# Varying a minibinder against a Streptomyces STAS domain

The surface this minibinder covers is largely a spread of beta strands, with helices at its margins. It belongs to a STAS domain-containing protein from Streptomyces, and it mixes valines and threonines with arginines and acidic side chains.

The target sequence is: MAFDISLGINGSTTVVRLEGELNDREVQSLRRVVDQAVAQGPRRLVVDVHALDALVPAGLRCLAFAQQHLPATSHIVIEGASPVLHDRLRLAGLDRSMTIVVRDEQLVGV

The starting binder, 91 residues long, is: MEIEEKLKKMDIAEQVKYINELYNSGREFDLDEAIVLTRYASYAAYQLKDSKDPQDIENQKIAKKAAKFFAKGYKKILKKVYKEMGFLKIN

Backbone model:
């Protein structure tokens, strides 16, 4: 339903904030923002997902694309992942290249 | 960076040992170091989660504790970065 993307930049850190549900309809918007974020050449790309309720597989591939197109010295952080999103990222093998932090108290149970 | 270059040359058990040394060192870690250490510790804990080997069980416990510690550390730093940041809604 509602899906919002926000972008923030502070020096070498770029934050892409995702809120709501990312369905197939919203994937092109996510891709364009990820392309913009990657083009900034950040040392750190933070994808803030504390308020992200759902993410279709195509959205997950957009995040993987960001990793493929950033230098090896850049870091991607998935901040505030739900347990479901965390598991999906792990199953896709992205936990080798991205730092994934679950929401709040659930970090303790990793 | 130096921490990640060392970690890349290690197997899982060696990585956990090195991470544990850093965890117990009392030194401060910058944002990039905390990000990398969180990633490697979390990955190691996940890779070891189903092993019944006593050494792997111990290493998994060490890795989980370290991952929690480094994640808390970088969150504090990242919160400061957020405060200095203006957000522009794209859609």
């Amino acid at each position: 339903m509602a899906f919002d993307i926000s972008l923030g930049i502070n020096g070498s850190t770029t934050v892409v904030r995702l809120e709501g549900e990312l369905n197939d309809r919203e994937v092109q918007s996510l891709r364009r923002v990820v392309d913009q974020a990657v083009a900034q050449g950040p040392r750190r790309l933070v994808v803030d997902v504390h308020a992200l309720d759902a993410l279709v597989p195509a959205g997950l591939r957009c995040l993987a694309f960001a990793q493929q197109h950033l230098p090896a010295t850049s870091h991607i952080v998935i901040e505030g992942a739900s347990p479901v999103l965390h598991d999906r990222l792990r199953l896709a093998g992205l936990d080798r290249s991205m730092t994934i932090v679950v929401r709040d108290e659930q970090l303790v149970g990793v | 960076m130096e921490i990640e270059e060392k970690l890349k040359k290690m197997d899982i058990a060696e990585q956990v040992k090195y991470i544990n040394e850093l965890y117990n060192s009392g030194r401060e870690f910058d944002l990039d170091e905390a990000i990398v250490l969180t990633r490697y510790a979390s990955y190691a804990a996940y890779q070891l989660k189903d092993s019944k080997d006593p050494q792997d069980i111990e290493n998994q416990k060490i890795a989980k504790k370290a991952a929690k510690f480094f994640a808390k550390g970088y969150k504090k730093i990242l919160k400061k970065v957020y405060k200095e940041m203006g957000f522009l809604k794209i859609n």

The binder meets the target through its third and fourth helices and a tail loop. All structures and binding changes here come from computation, and none has been measured. Each variant is made from the running best, initially the starting binder, and compared with it. Residues belong to the binder unless assigned to the target.

1. In p.Tyr82Trp/p.Gly86Phe/p.Ile90His, helix 4 gives up a tyrosine that touches target Val15 and hydrogen-bonds to target Asp48. In the tail, Gly86 only grazes the target, while Ile90 lies against target Ile5, Ser6, Leu7 and Val33. Predicted affinity is maintained, and the running best stays. Trp82 covers more of the strands, and His90 keeps the backbone bond to target Ile5 while adding a hydrogen bond to target Gln36, so gains may offset losses.

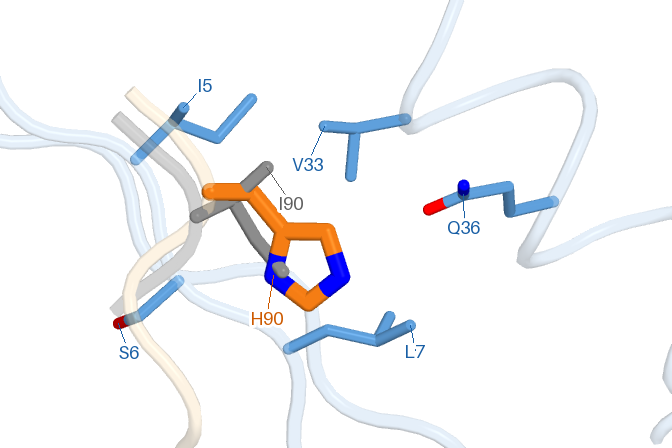
The p.Ile90His site, with the old side chain gray, the new one orange, and target Ile5, Leu7, Val33 and Gln36 blue. Only one of the repeated predictions is pictured each time, with dashes for its possible hydrogen bonds; the text follows the consensus of the predictions, so the two can differ.

2. The mutations p.Tyr46Leu/p.Tyr82Lys/p.Leu88Ala alter a helix 3 contact with target Arg90, the partner of target Asp48, and a tail residue backbone-bonded to target Leu7. The variant is modelled as equivalent to the running best and is not kept. Leu46 and Ala88 preserve the old contacts. Lys82 forms salt bridges with target Asp48 and Glu79, perhaps offset by repulsion from target Arg17.

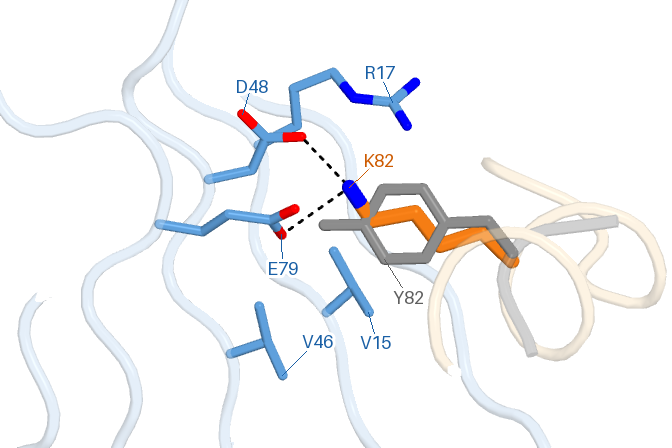
The p.Tyr82Lys site with target Val15, Arg17, Asp48 and Glu79.

3. Next, p.Ile35His/p.Val36Ser/p.Lys64His replaces a helix 3 isoleucine nestled among target Arg44, His75, Val77 and Thr99, plus two residues with little or no target contact. So edited, the binder is expected to bind far less strongly. His35 hydrogen-bonds to target Arg44 and Thr99 but leaves target Val77, and neighbouring helix 3 contacts fall away. Poorer nonpolar packing is a plausible cause, though no mutation is isolated.

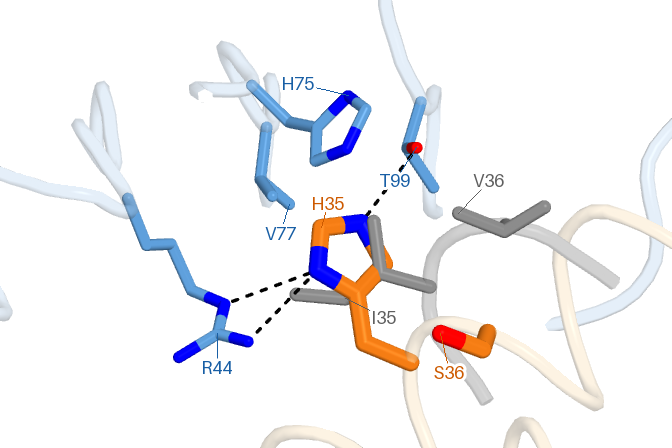
The p.Ile35His/p.Val36Ser sites with target Arg44, His75, Val77 and Thr99.

4. With p.Asp32His/p.Lys89Gln/p.Asn91His, the changes fall on Asp32 in helix 3, salt-bridged to target Arg43 and Arg44; Lys89, paired with target Asp4; and Asn91, bonded to the backbone of target Phe3 and Ile5. Carrying these, the binder is predicted to be much weaker. His32 and Gln89 trade salt bridges for hydrogen bonds, while His91 stays against the target's first strand. Losing charge pairs in both regions at once may be the cost.

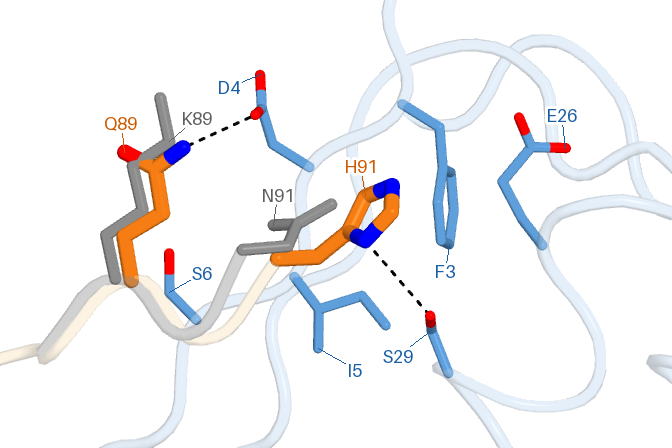
The p.Lys89Gln/p.Asn91His sites with target Phe3, Asp4, Ile5 and Ser29.

5. In p.Val36Asp/p.Leu78Arg/p.Lys89Phe, the outgoing residues respectively brush target His75, rest on target Val46 from helix 4, and pair with target Asp4. Computed affinity drops sharply. No reliable bound arrangement emerges, so contacts cannot explain the result, although putting a charge against a valine could be unfavorable.

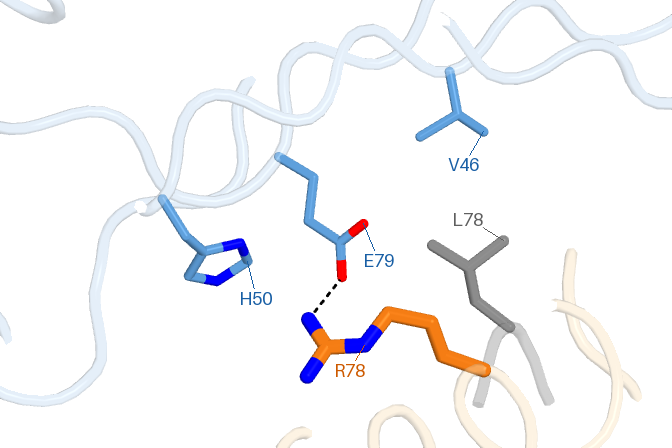
The p.Leu78Arg site with target Val46, His50 and Glu79.

6. The set p.Asp32Asn/p.Ser42Thr/p.Leu78Val changes the partner of target Arg43 and Arg44, a helix 3 serine skimming target Arg90, and the leucine on target Val46. This variant is modelled as an improved binder and becomes the running best. Asn32 hydrogen-bonds to target Arg44, while Thr42 and Val78 make only glancing contacts. Tyr74 and Tyr82 gain contact with target Glu79, so the smaller valine may let helix 4 settle differently, but credit cannot be assigned.

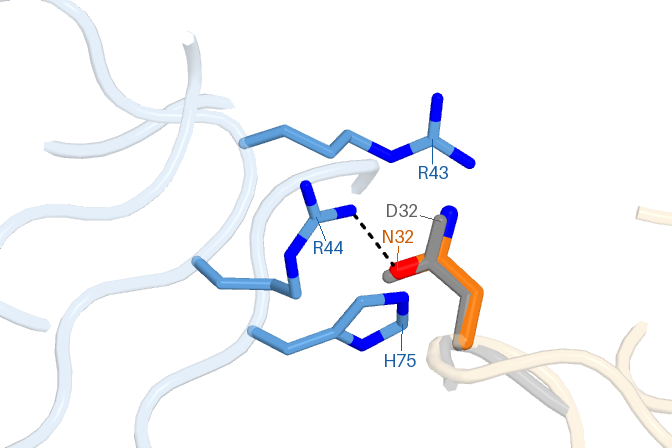
The p.Asp32Asn site with target Arg43, Arg44 and His75.

7. All of p.Met85Ile/p.Phe87Leu/p.Leu88Met lies in the tail. Met85 spans target Gly8 to Asn10, Thr13 and Val15; Phe87 covers target Ser6 to Gly8, Val15 and Arg17; and Leu88 bonds to target Leu7. With these mutations, the binder is expected to bind much less strongly. Met88 keeps the backbone bond, but Ile85 holds only target Ile9 and Asn10, and Leu87 loses target Gly8. Thinner coverage of the strands is a likely reason.

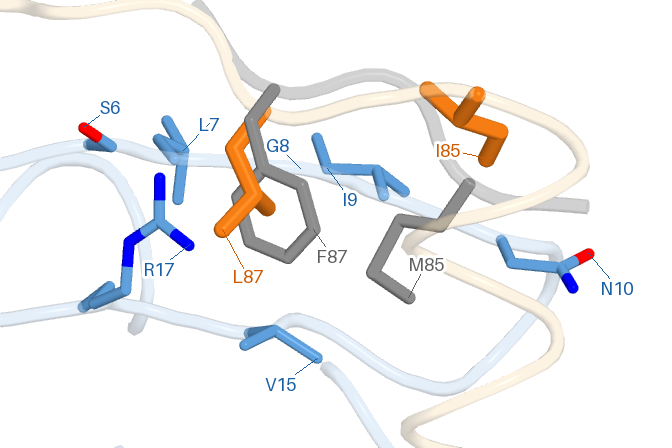
The p.Met85Ile/p.Phe87Leu sites with target Ser6 to Asn10, Val15 and Arg17.

8. In p.Ala67Tyr/p.Tyr74Thr/p.Asn91Arg, the helix 4 residues replaced are an alanine with no stable contact and a tyrosine on target Val77, Glu79 and Val101, while Asn91 bonds to target Phe3 and Ile5. The binder is predicted to be no different in strength, so the running best stands. Thr74 and Arg91 scarcely reach the target, but Tyr67 finds target Val102 and Leu107, which may compensate.

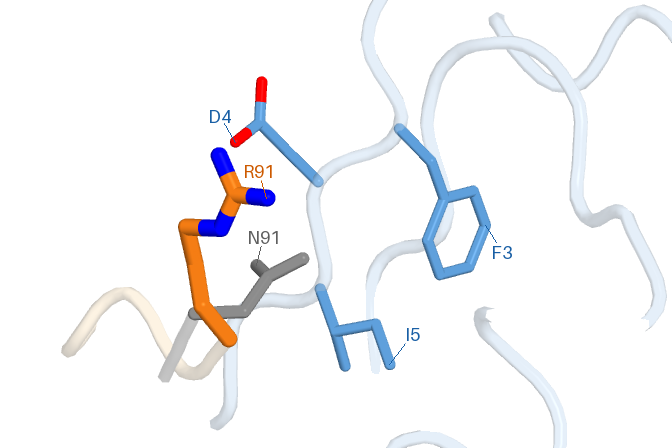
The p.Asn91Arg site with target Phe3, Asp4 and Ile5.

9. The mutations p.Arg39Gln/p.Tyr43Phe/p.Lys64Arg mainly concern helix 3, where Arg39 runs along target Ser97 to Thr99 and Tyr43 meets target Asp95 and Arg96. Lys64 has no lasting contact. Predicted affinity is greatly worsened. The complex is too uncertain to supply an explanation, though the two interface positions are the natural suspects.

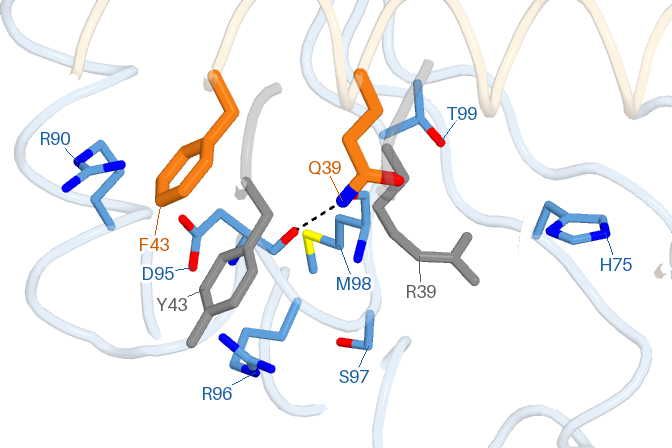
The p.Arg39Gln/p.Tyr43Phe sites with target Arg90 and Asp95 to Thr99.

10. With p.Tyr43Asn/p.Tyr46Phe/p.Met85Gly, the tyrosines facing target Asp95, Arg96 and Arg90 change along with the methionine lying across the strands. The variant is modelled as a severely compromised binder. Asn43 finds hydrogen bonds and Phe46 retains target Arg90, but Gly85 makes almost no contact, and nearby Val81 loses some of its own. Removing the methionine side chain probably contributes.

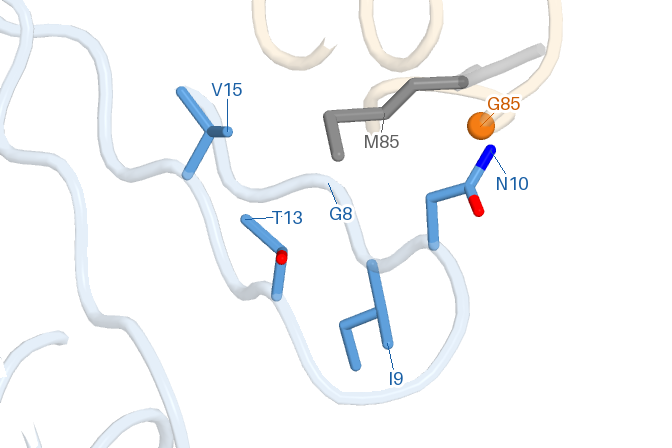
The p.Met85Gly site with target Gly8, Ile9, Asn10, Thr13 and Val15.

11. The pair p.Asn32Asp/p.Tyr74Leu replaces an asparagine hydrogen-bonded to target Arg44 and the tyrosine on target Val77, Glu79 and Val101. Edited this way, the binder is expected to bind more strongly, and it becomes the running best. Asp32 regains its salt bridges to target Arg43 and Arg44, Leu74 rests on target Val101, and Lys75 bonds to the backbone of target Val102. Both charge pairing and helix 4 repacking may help.

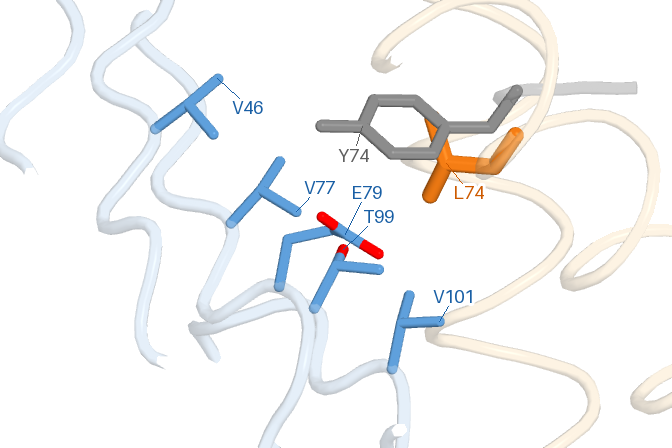
The p.Tyr74Leu site with target Val77, Glu79 and Val101.

12. In p.Leu31Ile/p.Lys75Glu/p.Leu88Pro, the old residues contact target Arg44, target Val101 and Val102, and the backbone of target Leu7, respectively. Carrying these mutations, the binder is predicted to be weaker. Ile31 keeps its contact, but the binder shifts position. Glu75 sits near the like-charged target Glu79, and Pro88, lacking an amide hydrogen, bonds to target Arg17 instead of target Leu7. Either change could be responsible.

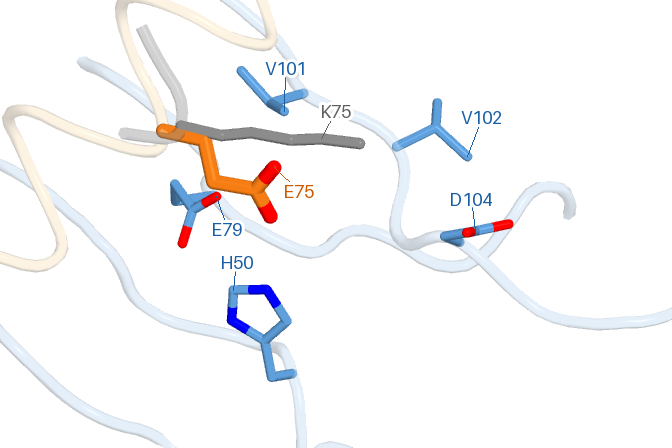
The p.Lys75Glu site with target Glu79, Val101, Val102 and Asp104.

13. The tail mutations p.Phe87Ile/p.Ile90His replace the ring over target Ser6, Gly8, Val15 and Arg17 and the isoleucine against target Ile5, Leu7 and Val33. Computed affinity falls steeply. Ile87 loses target Gly8, and His90 has no stable contact. Since His90 is tolerated in variant 1, albeit in different company, suspicion falls on losing the ring, which may steady the tail.

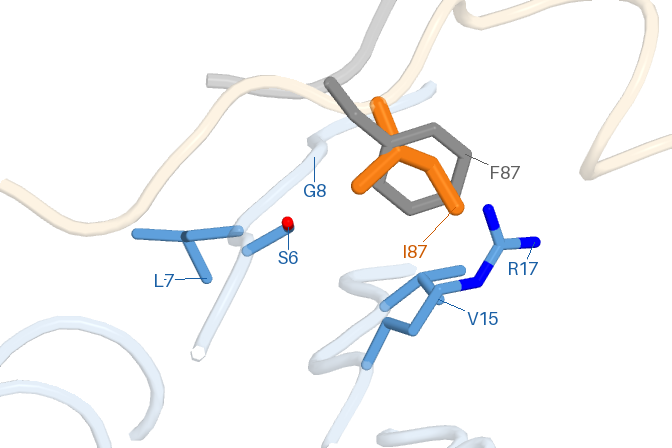
The p.Phe87Ile site with target Ser6, Leu7, Gly8, Val15 and Arg17.

14. On helix 3, p.Ile35Asp/p.Tyr46Gln changes the isoleucine against target His75, Val77 and Thr99 and the tyrosine on target Arg90. The variant is modelled as a compromised binder. Gln46 keeps its contact, while Asp35 gains a salt bridge to target Arg44 and hydrogen bonds but loses target Val77. As with histidine, polar bonds here seem a poor exchange for nonpolar packing.

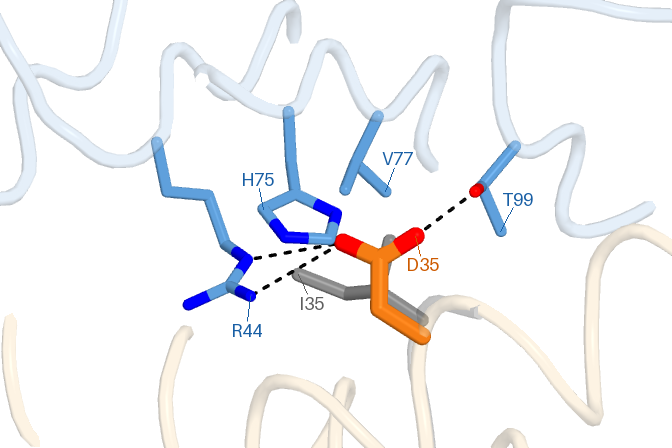
The p.Ile35Asp site with target Arg44, His75, Val77 and Thr99.

15. With p.Met85His/p.Asn91Phe, the tail swaps its strand-spanning methionine and the asparagine bonded to target Phe3 and Ile5. The edited binder is expected to bind far less strongly. Phe91 makes broad contact, reaching target Glu26 and Ser29, but His85 holds only target Asn10. The lost packing at position 85 is the likelier cause.

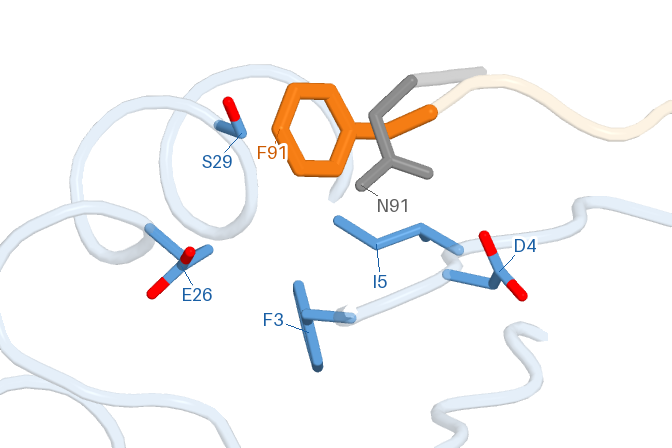
The p.Asn91Phe site with target Phe3, Ile5, Glu26 and Ser29.

16. The set p.Leu31Ile/p.Met85Ile/p.Leu88Ile changes the leucine on target Arg44, the same methionine, and the leucine bonded to target Leu7. Carrying it, the binder is predicted to match the running best, which stays. Ile31 and Ile88 preserve their contacts, and Ile85 keeps all of methionine's except target Thr13. Isoleucine can apparently serve here, which points toward p.Phe87Leu as the main problem in variant 7.

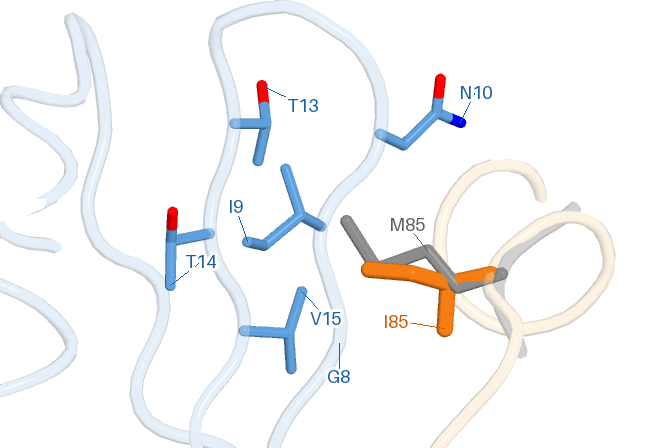
The p.Met85Ile site with target Gly8, Ile9, Asn10, Thr13 and Val15.

The best design overall is variant 11, which differs from the start by p.Ser42Thr/p.Tyr74Leu/p.Leu78Val and is predicted to bind far better than the starting binder.

Its sequence is: MEIEEKLKKMDIAEQVKYINELYNSGREFDLDEAIVLTRYATYAAYQLKDSKDPQDIENQKIAKKAAKFFAKGLKKIVKKVYKEMGFLKIN

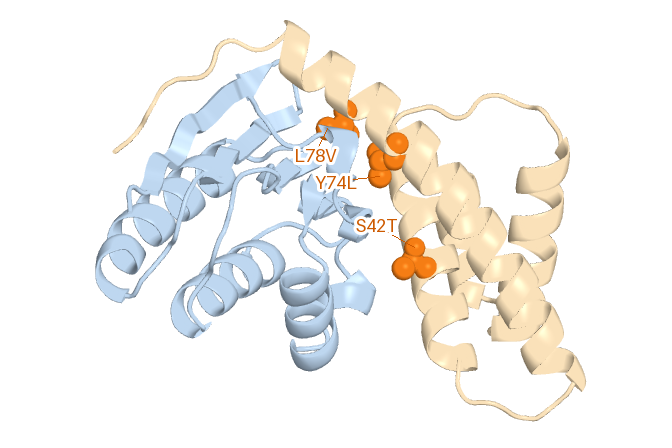
The final complex, with the target pale blue, the binder pale orange and side chains that differ from the start as orange spheres.

What does this target want from a binder? Because the mutations come in groups, each preference is an inference. On helix 3, the predictions favor nonpolar Ile35 against target Val77 and Thr99, with Arg39 and Tyr43 left in place along target Asp95 to Thr99. Asp32 suits target Arg43 and Arg44, although asparagine is also workable. On helix 4, they favor the modest aliphatic pair Leu74 and Val78, with Lys75 by target Val101 and Val102, while position 82 accepts several large side chains.

In the tail, the predictions favor a sizeable hydrophobic residue at 85 and phenylalanine at 87, both over target Val15. Positions 88 and 90 supply backbone hydrogen bonds to target Leu7 and Ile5, leaving some freedom in the side chain, especially at 88. The changes to avoid, on this computed evidence, are polar residues at 35, glycine or histidine at 85, aliphatic replacements at 87 and, more tentatively, glutamate at 75, arginine at 78 and proline at 88.